The target is the Filamentation induced by cAMP protein Fic-like C-terminal domain-containing protein from *Methanocalculus chunghsingensis*, and the chain shown may be one domain of it. The binder is a nanobody, a single antibody domain that recognizes its target mainly through three loops, CDR1 to CDR3.

Target sequence: MGKKGEGGGETDRHRASTMQVPCKYHASTPQVVTILQAALHENRSRGELQEAAQLKNRDNFRKNYLKPLVEDGLLEPMIPDKPRSPKQRYRTTAAGRALIKAAGEEER

Starting binder sequence: EVQLVESGGGLVQAGGSLRLFCAASGFLPANPLSAWLRQAPGKRREWVALITAGDFIYYADSVKDRFTISRDNAKNTVSLQMNSLKPEDTAIYFCARLYSQDQFLWGQGTQVTVSS

Predicted starting complex, target first:
């Protein structure tokens, strides 16, 4: 009678593409607030938001800030049909404004 | 009316650990964006940790690698594990959870005091 209990071992080796998630939370709260403030009153390009956050690595910015903020409805893209458009701009949503306001960082 | 209640605060020696909990007394949307903020005496309130609806997590630079935010959607709670505590972590800690498209609910806060 064989045991089929070796399931715990197979989750690690073919998950190399996700290994950064558990121990690589280098994103920080001041950058989130800064990004949302930068697009609060004006549509902003990806580059403008990245510059405002003072983040040099484009992949880090896209994966850990831009994409999550859009997916969670804190930023909205102006051209939603073309997520990768070079003309894409972003605007802070009402939910993003509430996040800024919660920290007392609201700007009119 | 939905209320958030923080618990788990107290007095602890430097280097010690505490776990804060935040419970809701009513209905919240599934998987709400949730956060911990803190306010030290004479200082502005600051974001400590944020967990989004999509489970992305953000920390203040001063607490990264020491604090861990987590969420239990089945129990409608969010928690903050605080390890390697320092005197500068002394503050009132507040739970905040997104209630509507433009409003956060707030708890009353729980005091954390870290003695040297």
């Amino acid at each position: 009678m064989g045991k089929k209990g070796e399931g715990g071992g197979e989750t690690d080796r073919h998950r190399a593409s996700t290994m950064q998630v558990p121990c690589k939370y280098h994103a920080s709260t001041p950058q989130v607030v800064t990004i949302l403030q930068a697009a609060l009153h004006e549509n902003r390009s990806r580059g403008e938001l990245q510059e405002a956050a003072q983040l040099k690595n484009r992949d880090n910015f896209r994966k850990n800030y831009l994409k999550p903020l859009v997916e969670d409805g804190l930023l909205e893209p102006m051209i939603p049909d073309k997520p990768r458009s070079p003309k894409q701009r972003y605007r802070t949503t009402a939910a993003g404004r509430a996040l800024i306001k919660a920290a007392g960082e609201e700007e009119r | 009316e939905v209320q958030l209640v923080e618990s788990g605060g107290g007095l602890v020696q430097a280097g010690g650990s505490l776990r804060l909990f935040c419970a809701a007394s009513g209905f919240l949307p599934a998987n709400p964006l949730s956060a911990w903020l803190r306010q030290a005496p004479g200082k502005r309130r600051e974001w400590v940790a944020l967990i989004t609806a999509g489970d992305f997590i953000y920390y203040a630079d001063s607490v990264k690698d020491r604090f861990t935010i987590s969420r239990d959607n089945a129990k409608n709670t969010v928690s903050l594990q605080m390890n390697s505590l320092k005197p500068e972590d002394t503050a009132i800690y507040f739970c905040a959870r997104l209630y509507s498209q433009d409003q956060f609910l707030w708890g009353q806060g729980t005091q954390v005091t870290v003695s040297s």

Both chains are numbered sequentially as shown, not by an antibody scheme. The structures were modeled and every verdict on binding was computed from such models; nothing here was measured.

In the starting model, the nanobody lay across a largely helical face of the target. Its CDR3 and framework met a small, greasy stretch of helix: Phe104 packed on the target's Ala98, Leu99 and Ala102, while Trp47 reached Thr29, Leu99, Ala102 and Ala103. CDR2 covered the rest. Its Tyr58 and Tyr59 sat by the target's Ala27 to Thr29, Phe56 lay on Pro68, and Thr52 and Gly54 hydrogen-bonded to Asp72, beside another acid, Glu71. In each round, substitutions were made in the best design so far, the incumbent, and the result was compared with it.

## Round 1: Y58K

This substitution replaced Tyr58 in CDR2 of the starting design. The tyrosine packed on the target's Ala27, Ser28, Thr29, Val32 and Tyr65, and its side chain hydrogen-bonded to the backbone of Asn64. Predicted affinity decreased sharply, and the starting design remained the incumbent. The model could no longer place the lysine reliably against the target. A likely reason is that a charged, flexible chain is a poor replacement for an aromatic ring among largely uncharged neighbors.

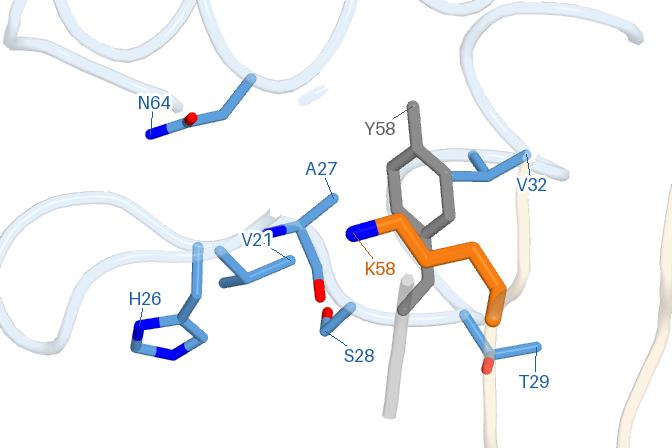
Close-up of Y58K, with the old side chain in gray, the new one in orange and the target's residues, including Ala27, Val32 and Asn64, in blue. Dashes in these pictures mark polar contacts in a single prediction; only those that persist from model to model count as bonds in the text.

## Round 2: G54R

Gly54, in CDR2, had no side chain to offer and met the target only through a backbone hydrogen bond to Asp72. Replacing it with arginine was favored by the calculation, and G54R became the incumbent. The backbone bond persisted, and the new side chain packed on the target's Glu71 and Asp72. Opposite charges probably helped, since arginine is positive and both target residues are acidic.

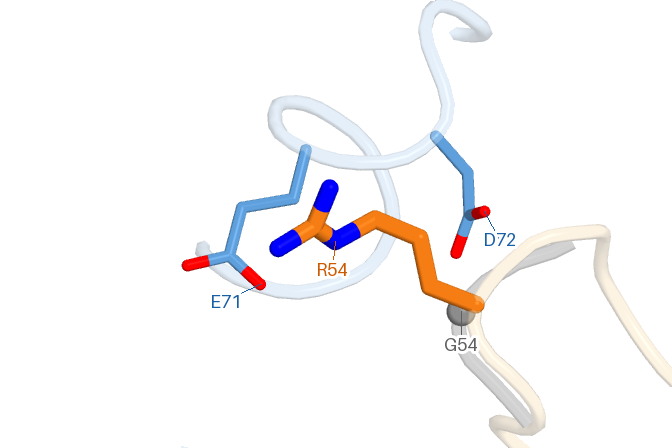
Close-up of G54R beside the target's Glu71 and Asp72.

## Round 3: Q101A

Gln101, in CDR3, was joined to the target's Ala95 by a hydrogen bond between the two backbones. Its substitution by alanine was predicted to be tolerated, with binding essentially unchanged, and the incumbent stayed in place. The same backbone bond formed with Ala101, and the binder's Leu37 gained packing on Ala103. The glutamine side chain therefore seems to have contributed little.

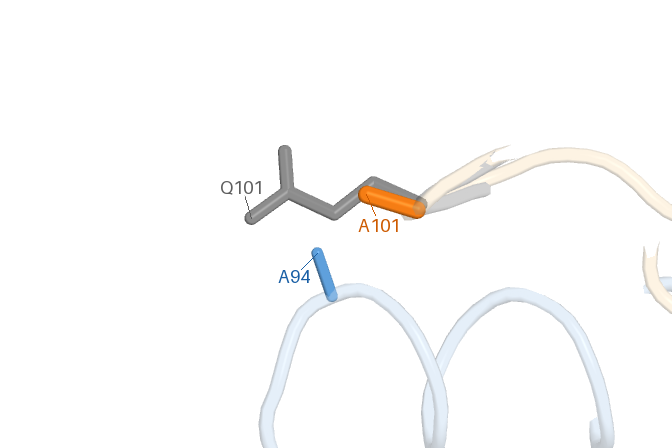
Close-up of Q101A near the target's Ala94.

## Round 4: F104W

Phe104, in CDR3, packed on the target's Ala98, Leu99 and Ala102. With tryptophan in its place, predicted binding was weaker, and the incumbent was kept. Trp104 still packed on Ala98 and Leu99 but no longer on Ala102, although Phe56 elsewhere in the binder picked up Asn64. The larger side chain may simply have suited this surface less well.

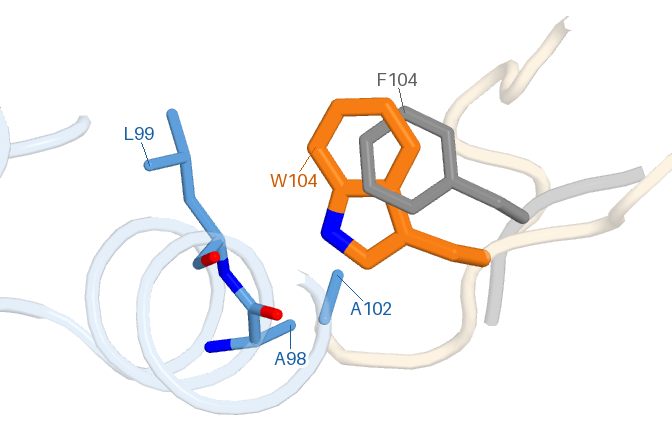
Close-up of F104W with the target's Ala98, Leu99 and Ala102.

## Round 5: F56Y + Y58H + L98Y

This round changed two CDR2 residues and one in CDR3. Phe56 packed on the target's Pro68; Tyr58 packed on Ala27, Thr29, Val32 and Tyr65 and hydrogen-bonded to the backbone of Asn64; Leu98 made only marginal contact with Ala95 and Ala98. The combination was predicted to be severely damaging, so the incumbent held. None of the three new side chains could be placed with confidence. Histidine's smaller, more polar ring may have been a poor substitute at position 58, but the shares of the three changes cannot be separated.

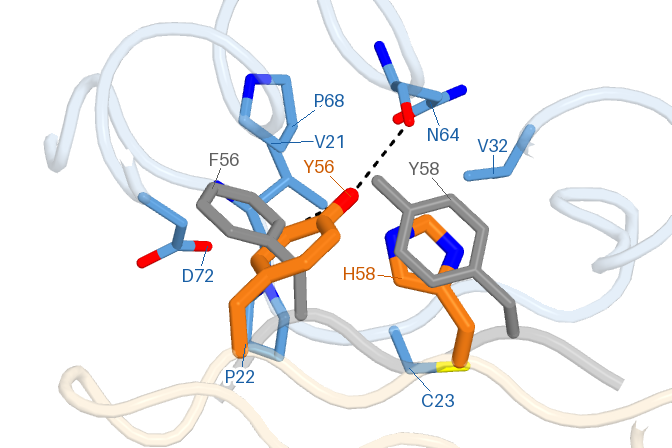
Close-up of Y58H and F56Y, with the target's Val32, Asn64, Pro68 and Asp72 among the residues drawn.

## Round 6: T52I + D55G + F104Y

Two of these substitutions were in CDR2 and one in CDR3. Thr52 packed on and hydrogen-bonded to the target's Asp72, Asp55 had no steady target contact, and Phe104 packed on Ala98, Leu99 and Ala102. Together they were disfavored by the calculation, and the incumbent did not change. Ile52 packed on Pro68 and Asp72 without the hydrogen bond, and Arg54 lost its packing on Asp72. Tyr104 kept the contacts of Phe104, while Leu33, Leu37 and Trp47 each gained one. Isoleucine's inability to hydrogen-bond through its side chain may have mattered, though no single change was isolated.

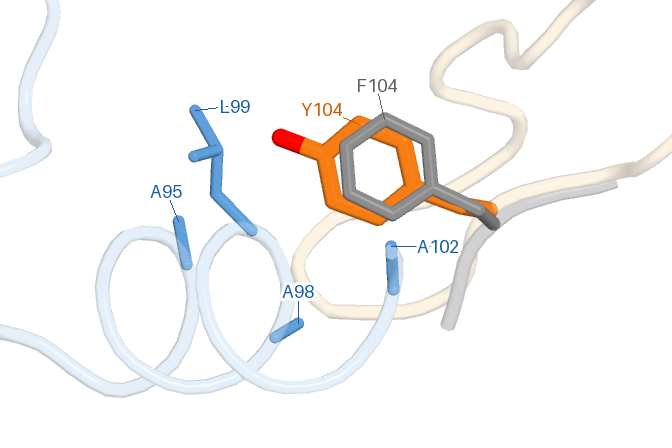
Close-up of F104Y with the target's Ala95, Ala98, Leu99 and Ala102.

## Round 7: Y59V

Tyr59, at the end of CDR2, shared backbone hydrogen bonds with the target's Ala27 and Thr29. Valine at this position lowered the predicted affinity, and the incumbent stood. Val59 retained both bonds, so the listed contacts do not explain the loss. The missing aromatic side chain is a plausible cause, but only an inference.

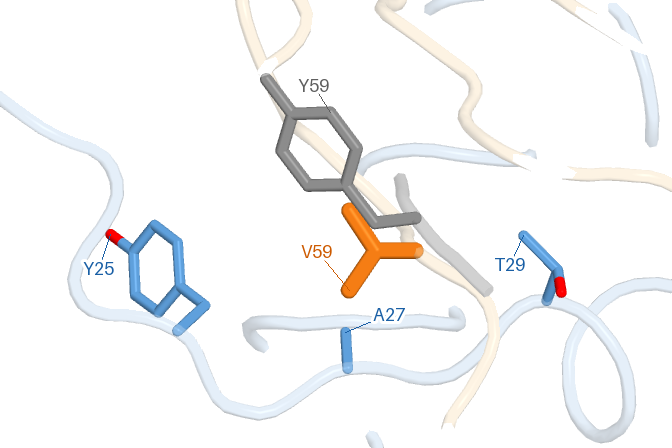
Close-up of Y59V with the target's Tyr25, Ala27 and Thr29.

## Round 8: I57T

Ile57, in CDR2, lay at the margin of the interface, in slight contact with the target's Tyr25 and Ala27. Its substitution by threonine was predicted to be damaging, and the incumbent was retained. Thr57 had no steady target contact, and the neighboring Ala53 of the binder lost its backbone hydrogen bond to Asp72. Threonine is more polar than isoleucine, which may have weakened an already light greasy contact.

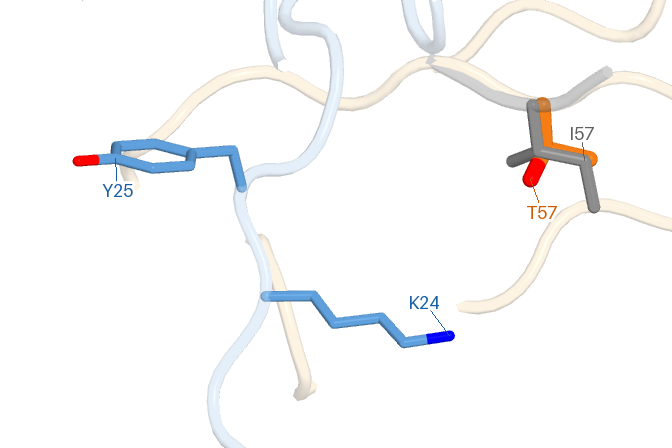
Close-up of I57T near the target's Lys24 and Tyr25.

## Round 9: I57P + Y58K + D102S

Here Y58K returned alongside a second CDR2 change and one in CDR3. Ile57 lightly touched the target's Tyr25 and Ala27; Tyr58 had the packing and the Asn64 backbone hydrogen bond described in round 5; Asp102 made slight contact with Ala94 and Ala98. Predicted binding was far weaker, leaving the incumbent as it was. No reliable placement emerged for any of the new residues. Y58K alone had given a similar result, so it may account for much of this one, while the effects of I57P and D102S remain unknown.

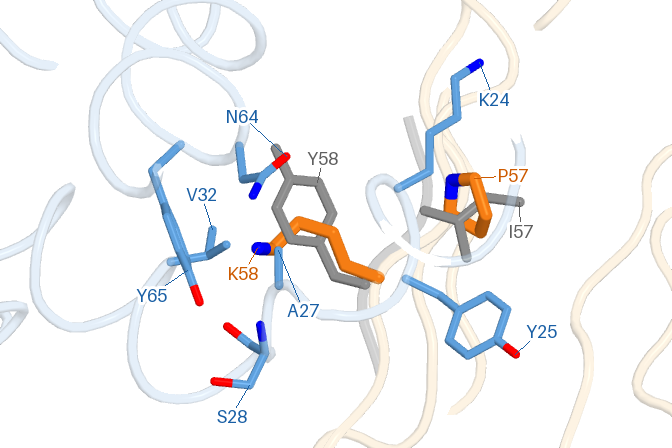
Close-up of Y58K and I57P, with the variant laid onto the earlier design's pose and the target's Ala27, Val32 and Asn64 among the residues drawn.

## Round 10: R54I

Arg54, carried forward from round 2, packed on the target's Glu71 and Asp72 and made a backbone hydrogen bond to Asp72. Isoleucine in its place was disfavored by the calculation, and the arginine stayed in the incumbent. Ile54 packed on Pro68 and Glu71 but lost the bond to Asp72; Phe56 gained packing on Asn64. An uncharged, greasy side chain probably suits this acidic patch less well than a positive one.

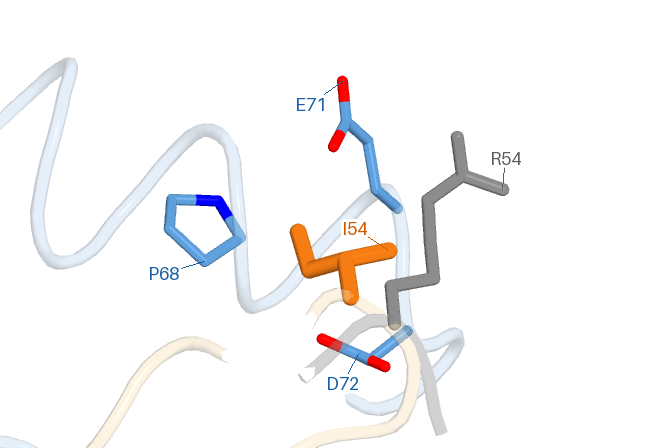
Close-up of R54I with the target's Pro68, Glu71 and Asp72.

## Round 11: Y58F

Tyr58 still packed on the target's Ala27, Thr29, Val32 and Tyr65, with its side chain hydrogen-bonded to the backbone of Asn64. Phenylalanine keeps the ring but lacks the hydroxyl. The substitution was predicted to be advantageous, and Y58F joined the incumbent. Phe58 packed on Ala27, Val32 and Pro68 and gave up the hydrogen bond. A less polar ring may fit these greasy neighbors better, enough to outweigh that bond in the prediction.

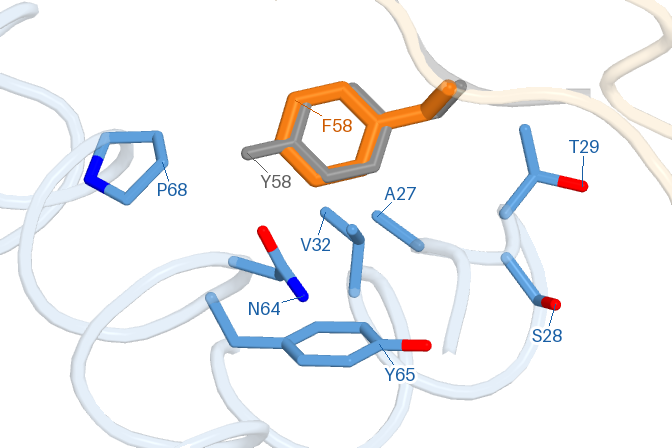
Close-up of Y58F with the target's Ala27, Val32, Asn64 and Pro68 among the residues drawn.

## Round 12: A53P + F56Y + Y99N

Ala53 and Phe56 belonged to CDR2, Tyr99 to CDR3. Ala53 made a backbone hydrogen bond to the target's Asp72, Phe56 packed on Pro68 and Glu71, and Tyr99 had no steady target contact. Predicted affinity increased, and all three substitutions were carried forward. Pro53 packed on Asp72 in place of the hydrogen bond, while Tyr56 kept its packing and added a hydrogen bond to Glu71. Asn99 remained without steady contact. Nearby, Asp102 gained packing on Ala95 as Gln101 lost its backbone bond there. Tyr56's new polar contact is a plausible contributor, but the gain belongs to the set.

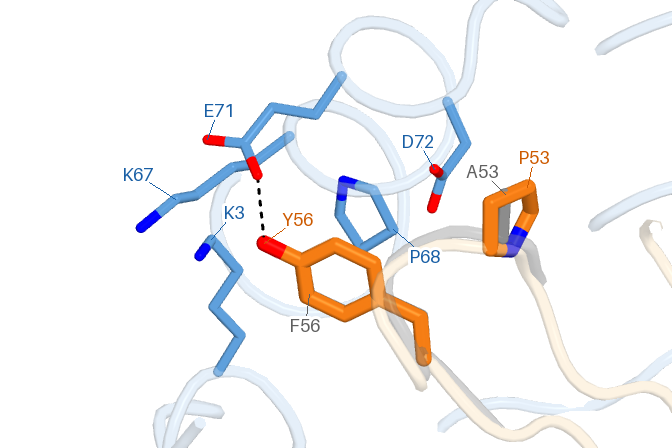
Close-up of F56Y and A53P, with the old binder laid onto the new pose and the target's Pro68, Glu71 and Asp72 among the residues drawn.

## Round 13: R54Y

In this incumbent, Arg54 packed on the target's Glu71 and Asp72, its side chain hydrogen-bonded to the backbone of Glu71, and its own backbone bonded to Asp72. Tyrosine was predicted to be highly damaging here, so Arg54 was retained. Tyr54 preserved the packing and the backbone bond but not the side-chain bond, and Trp47 lost a backbone hydrogen bond to Thr29. The absence of a positive charge beside two acids may be part of the reason.

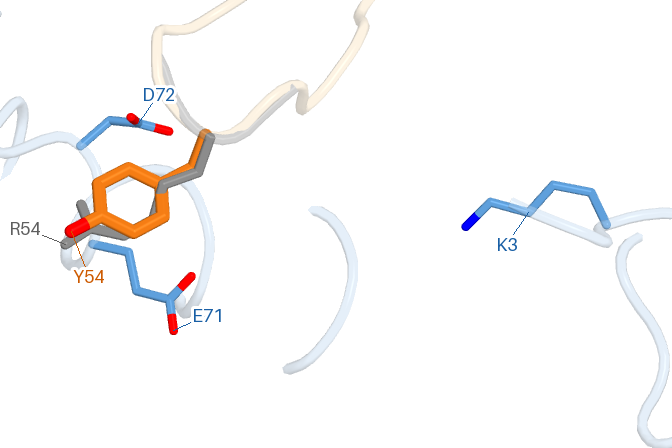
Close-up of R54Y with the target's Lys3, Glu71 and Asp72.

## Round 14: A30G + L50I + R54S + I57L

One substitution fell in CDR1 and three in CDR2. Ala30 had no steady target contact, Leu50 packed on the target's Leu99, Arg54 had the contacts given in round 13, and Ile57 lightly touched Ala27. The set was favored by the calculation and became the incumbent. Ser54 hydrogen-bonded to Asp72 through both backbone and side chain, and Leu57 formed a backbone hydrogen bond with Ala27. Ile50 still packed on Leu99, and Gly30 remained without contact. Phe58, Tyr59 and Leu98 gained packing on Leu69, His26 and Ala95 respectively, though Trp47 lost its backbone bond to Thr29. A small polar serine can evidently also be accommodated beside Asp72 in the model, but the improvement cannot be assigned to any one change.

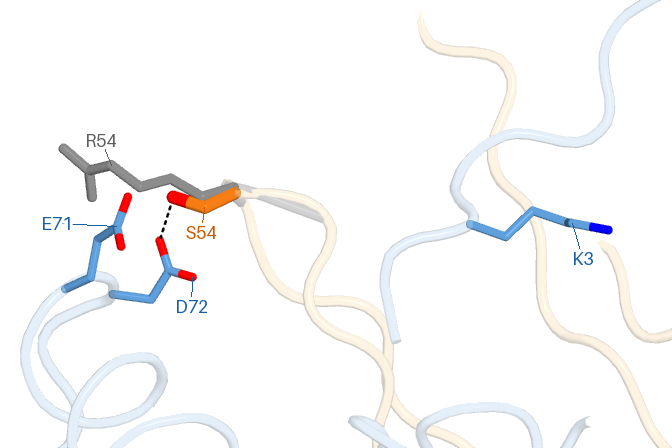
Close-up of R54S with the target's Lys3, Glu71 and Asp72.

## Round 15: S54Y + Y56H + F58L + L98Y

Three CDR2 residues and one CDR3 residue changed together. Ser54 hydrogen-bonded to the target's Asp72; Tyr56 packed on Pro68 and Glu71 and hydrogen-bonded to Glu71; Phe58 packed on Ala27, Val32, Pro68 and Leu69; Leu98 packed on Ala95. Predicted binding was much weaker, and the incumbent was unchanged. Tyr54 packed on Glu71 and Asp72 without hydrogen bonds. His56 moved to Tyr25 and Pro68, with a hydrogen bond to Asp72, and Leu58 touched only Tyr25 and Val32. Tyr98 packed on Ala95 and Ala98, but Leu37, Pro53 and Asp102 all lost packing. Loss of the aromatic ring at position 58 may have contributed, though the substitutions were not tested separately.

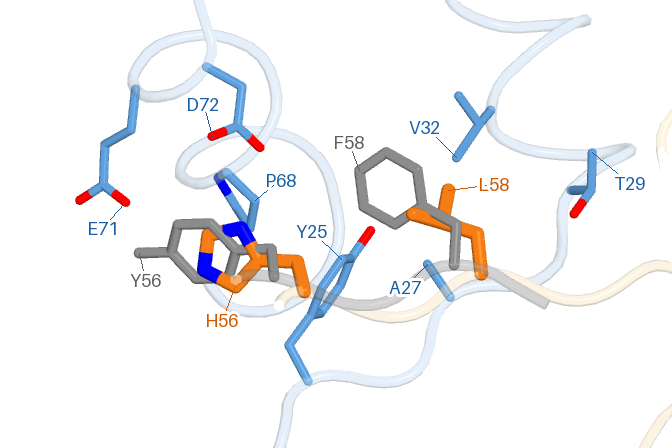
Close-up of F58L and Y56H, with the target's Tyr25, Val32, Pro68 and Glu71 among the residues drawn.

## Round 16: D102M

Asp102, in CDR3, packed on the target's Ala94 and Ala95. Methionine made virtually no difference to predicted affinity, and the incumbent kept its aspartate. Met102 packed on the same alanines, while Trp47 lost contact with Ala103. The aspartate's charge had no evident partner here, which may be why a neutral side chain served equally well.

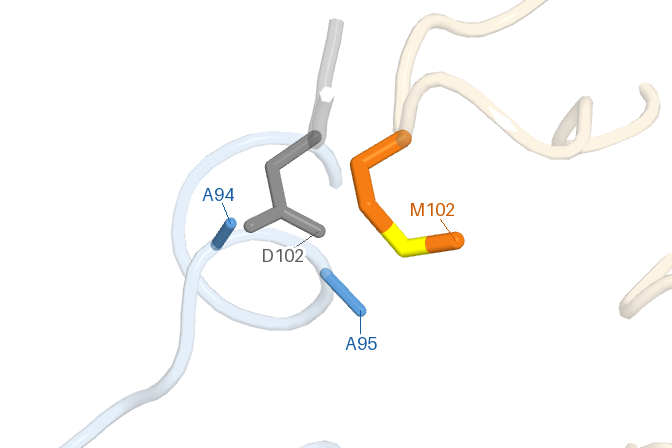
Close-up of D102M with the target's Ala94 and Ala95.

## Round 17: Y56F

Tyr56, in CDR2, packed on the target's Pro68 and Glu71 and hydrogen-bonded to Glu71. Its substitution by phenylalanine reduced the predicted affinity, and Tyr56 was kept. Phe56 packed on the same residues without the hydrogen bond. As the hydroxyl was the only group removed, its bond to Glu71 is the likeliest source of the difference.

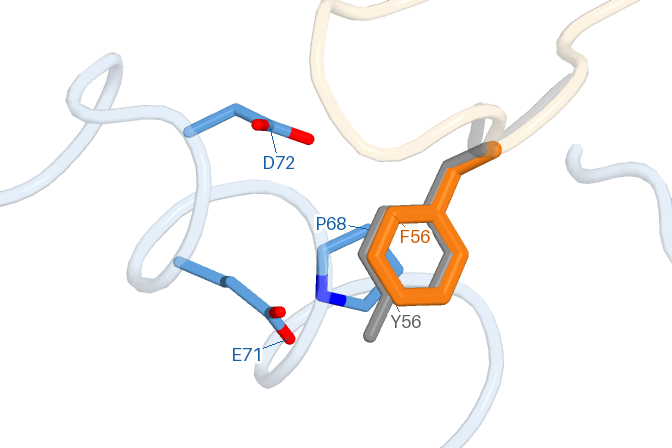
Close-up of Y56F, with the old binder laid onto the new pose and the target's Pro68, Glu71 and Asp72 drawn.

## Final design

The best design overall was the incumbent from round 14. It differs from the start by A30G, L50I, A53P, G54S, F56Y, I57L, Y58F and Y99N, and its predicted binding is far stronger.

Final binder sequence: EVQLVESGGGLVQAGGSLRLFCAASGFLPGNPLSAWLRQAPGKRREWVAIITPSDYLFYADSVKDRFTISRDNAKNTVSLQMNSLKPEDTAIYFCARLNSQDQFLWGQGTQVTVSS

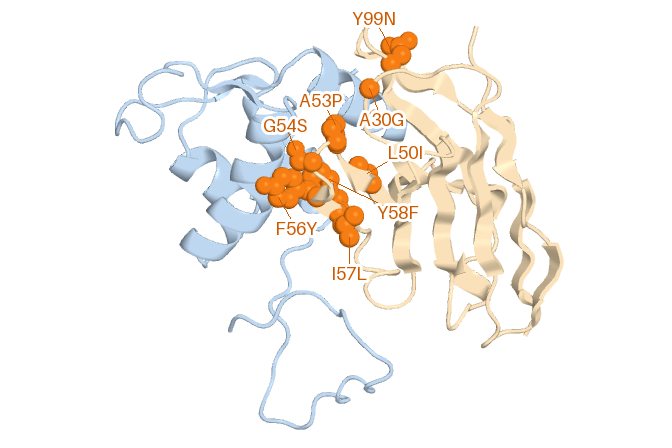
The whole final complex, with the target in pale blue, the binder in pale orange and the side chains that differ from the start as orange spheres.

## What this target wants from a binder

The predictions favor a CDR2 that combines greasy and polar contacts. Position 58 calls for an aromatic, preferably nonpolar side chain beside the target's Ala27, Val32 and Pro68: phenylalanine surpassed tyrosine, and lysine was strongly disfavored. Histidine and leucine appeared there only in losing combinations. Position 56 favors tyrosine, which can both pack on Pro68 and hydrogen-bond to Glu71.

Position 54 faces Glu71 and Asp72. Arginine was preferred to glycine, isoleucine and tyrosine, while serine succeeded only as part of a set, so its own merit is unsettled. Thr52 is worth keeping for its hydrogen bond to Asp72, although its replacement was never tested alone. Tyrosine is preferred to valine at position 59, and isoleucine to threonine at position 57, where leucine also worked within a set.

Against the target's Ala98, Leu99 and Ala102, phenylalanine at position 104 is preferred to tryptophan; tyrosine was tried only in a losing group. Positions 101 and 102 appear more forgiving, since Q101A and D102M each changed little. The main things to avoid are a charged side chain at position 58 and a greasy or aromatic one in place of a polar residue at position 54.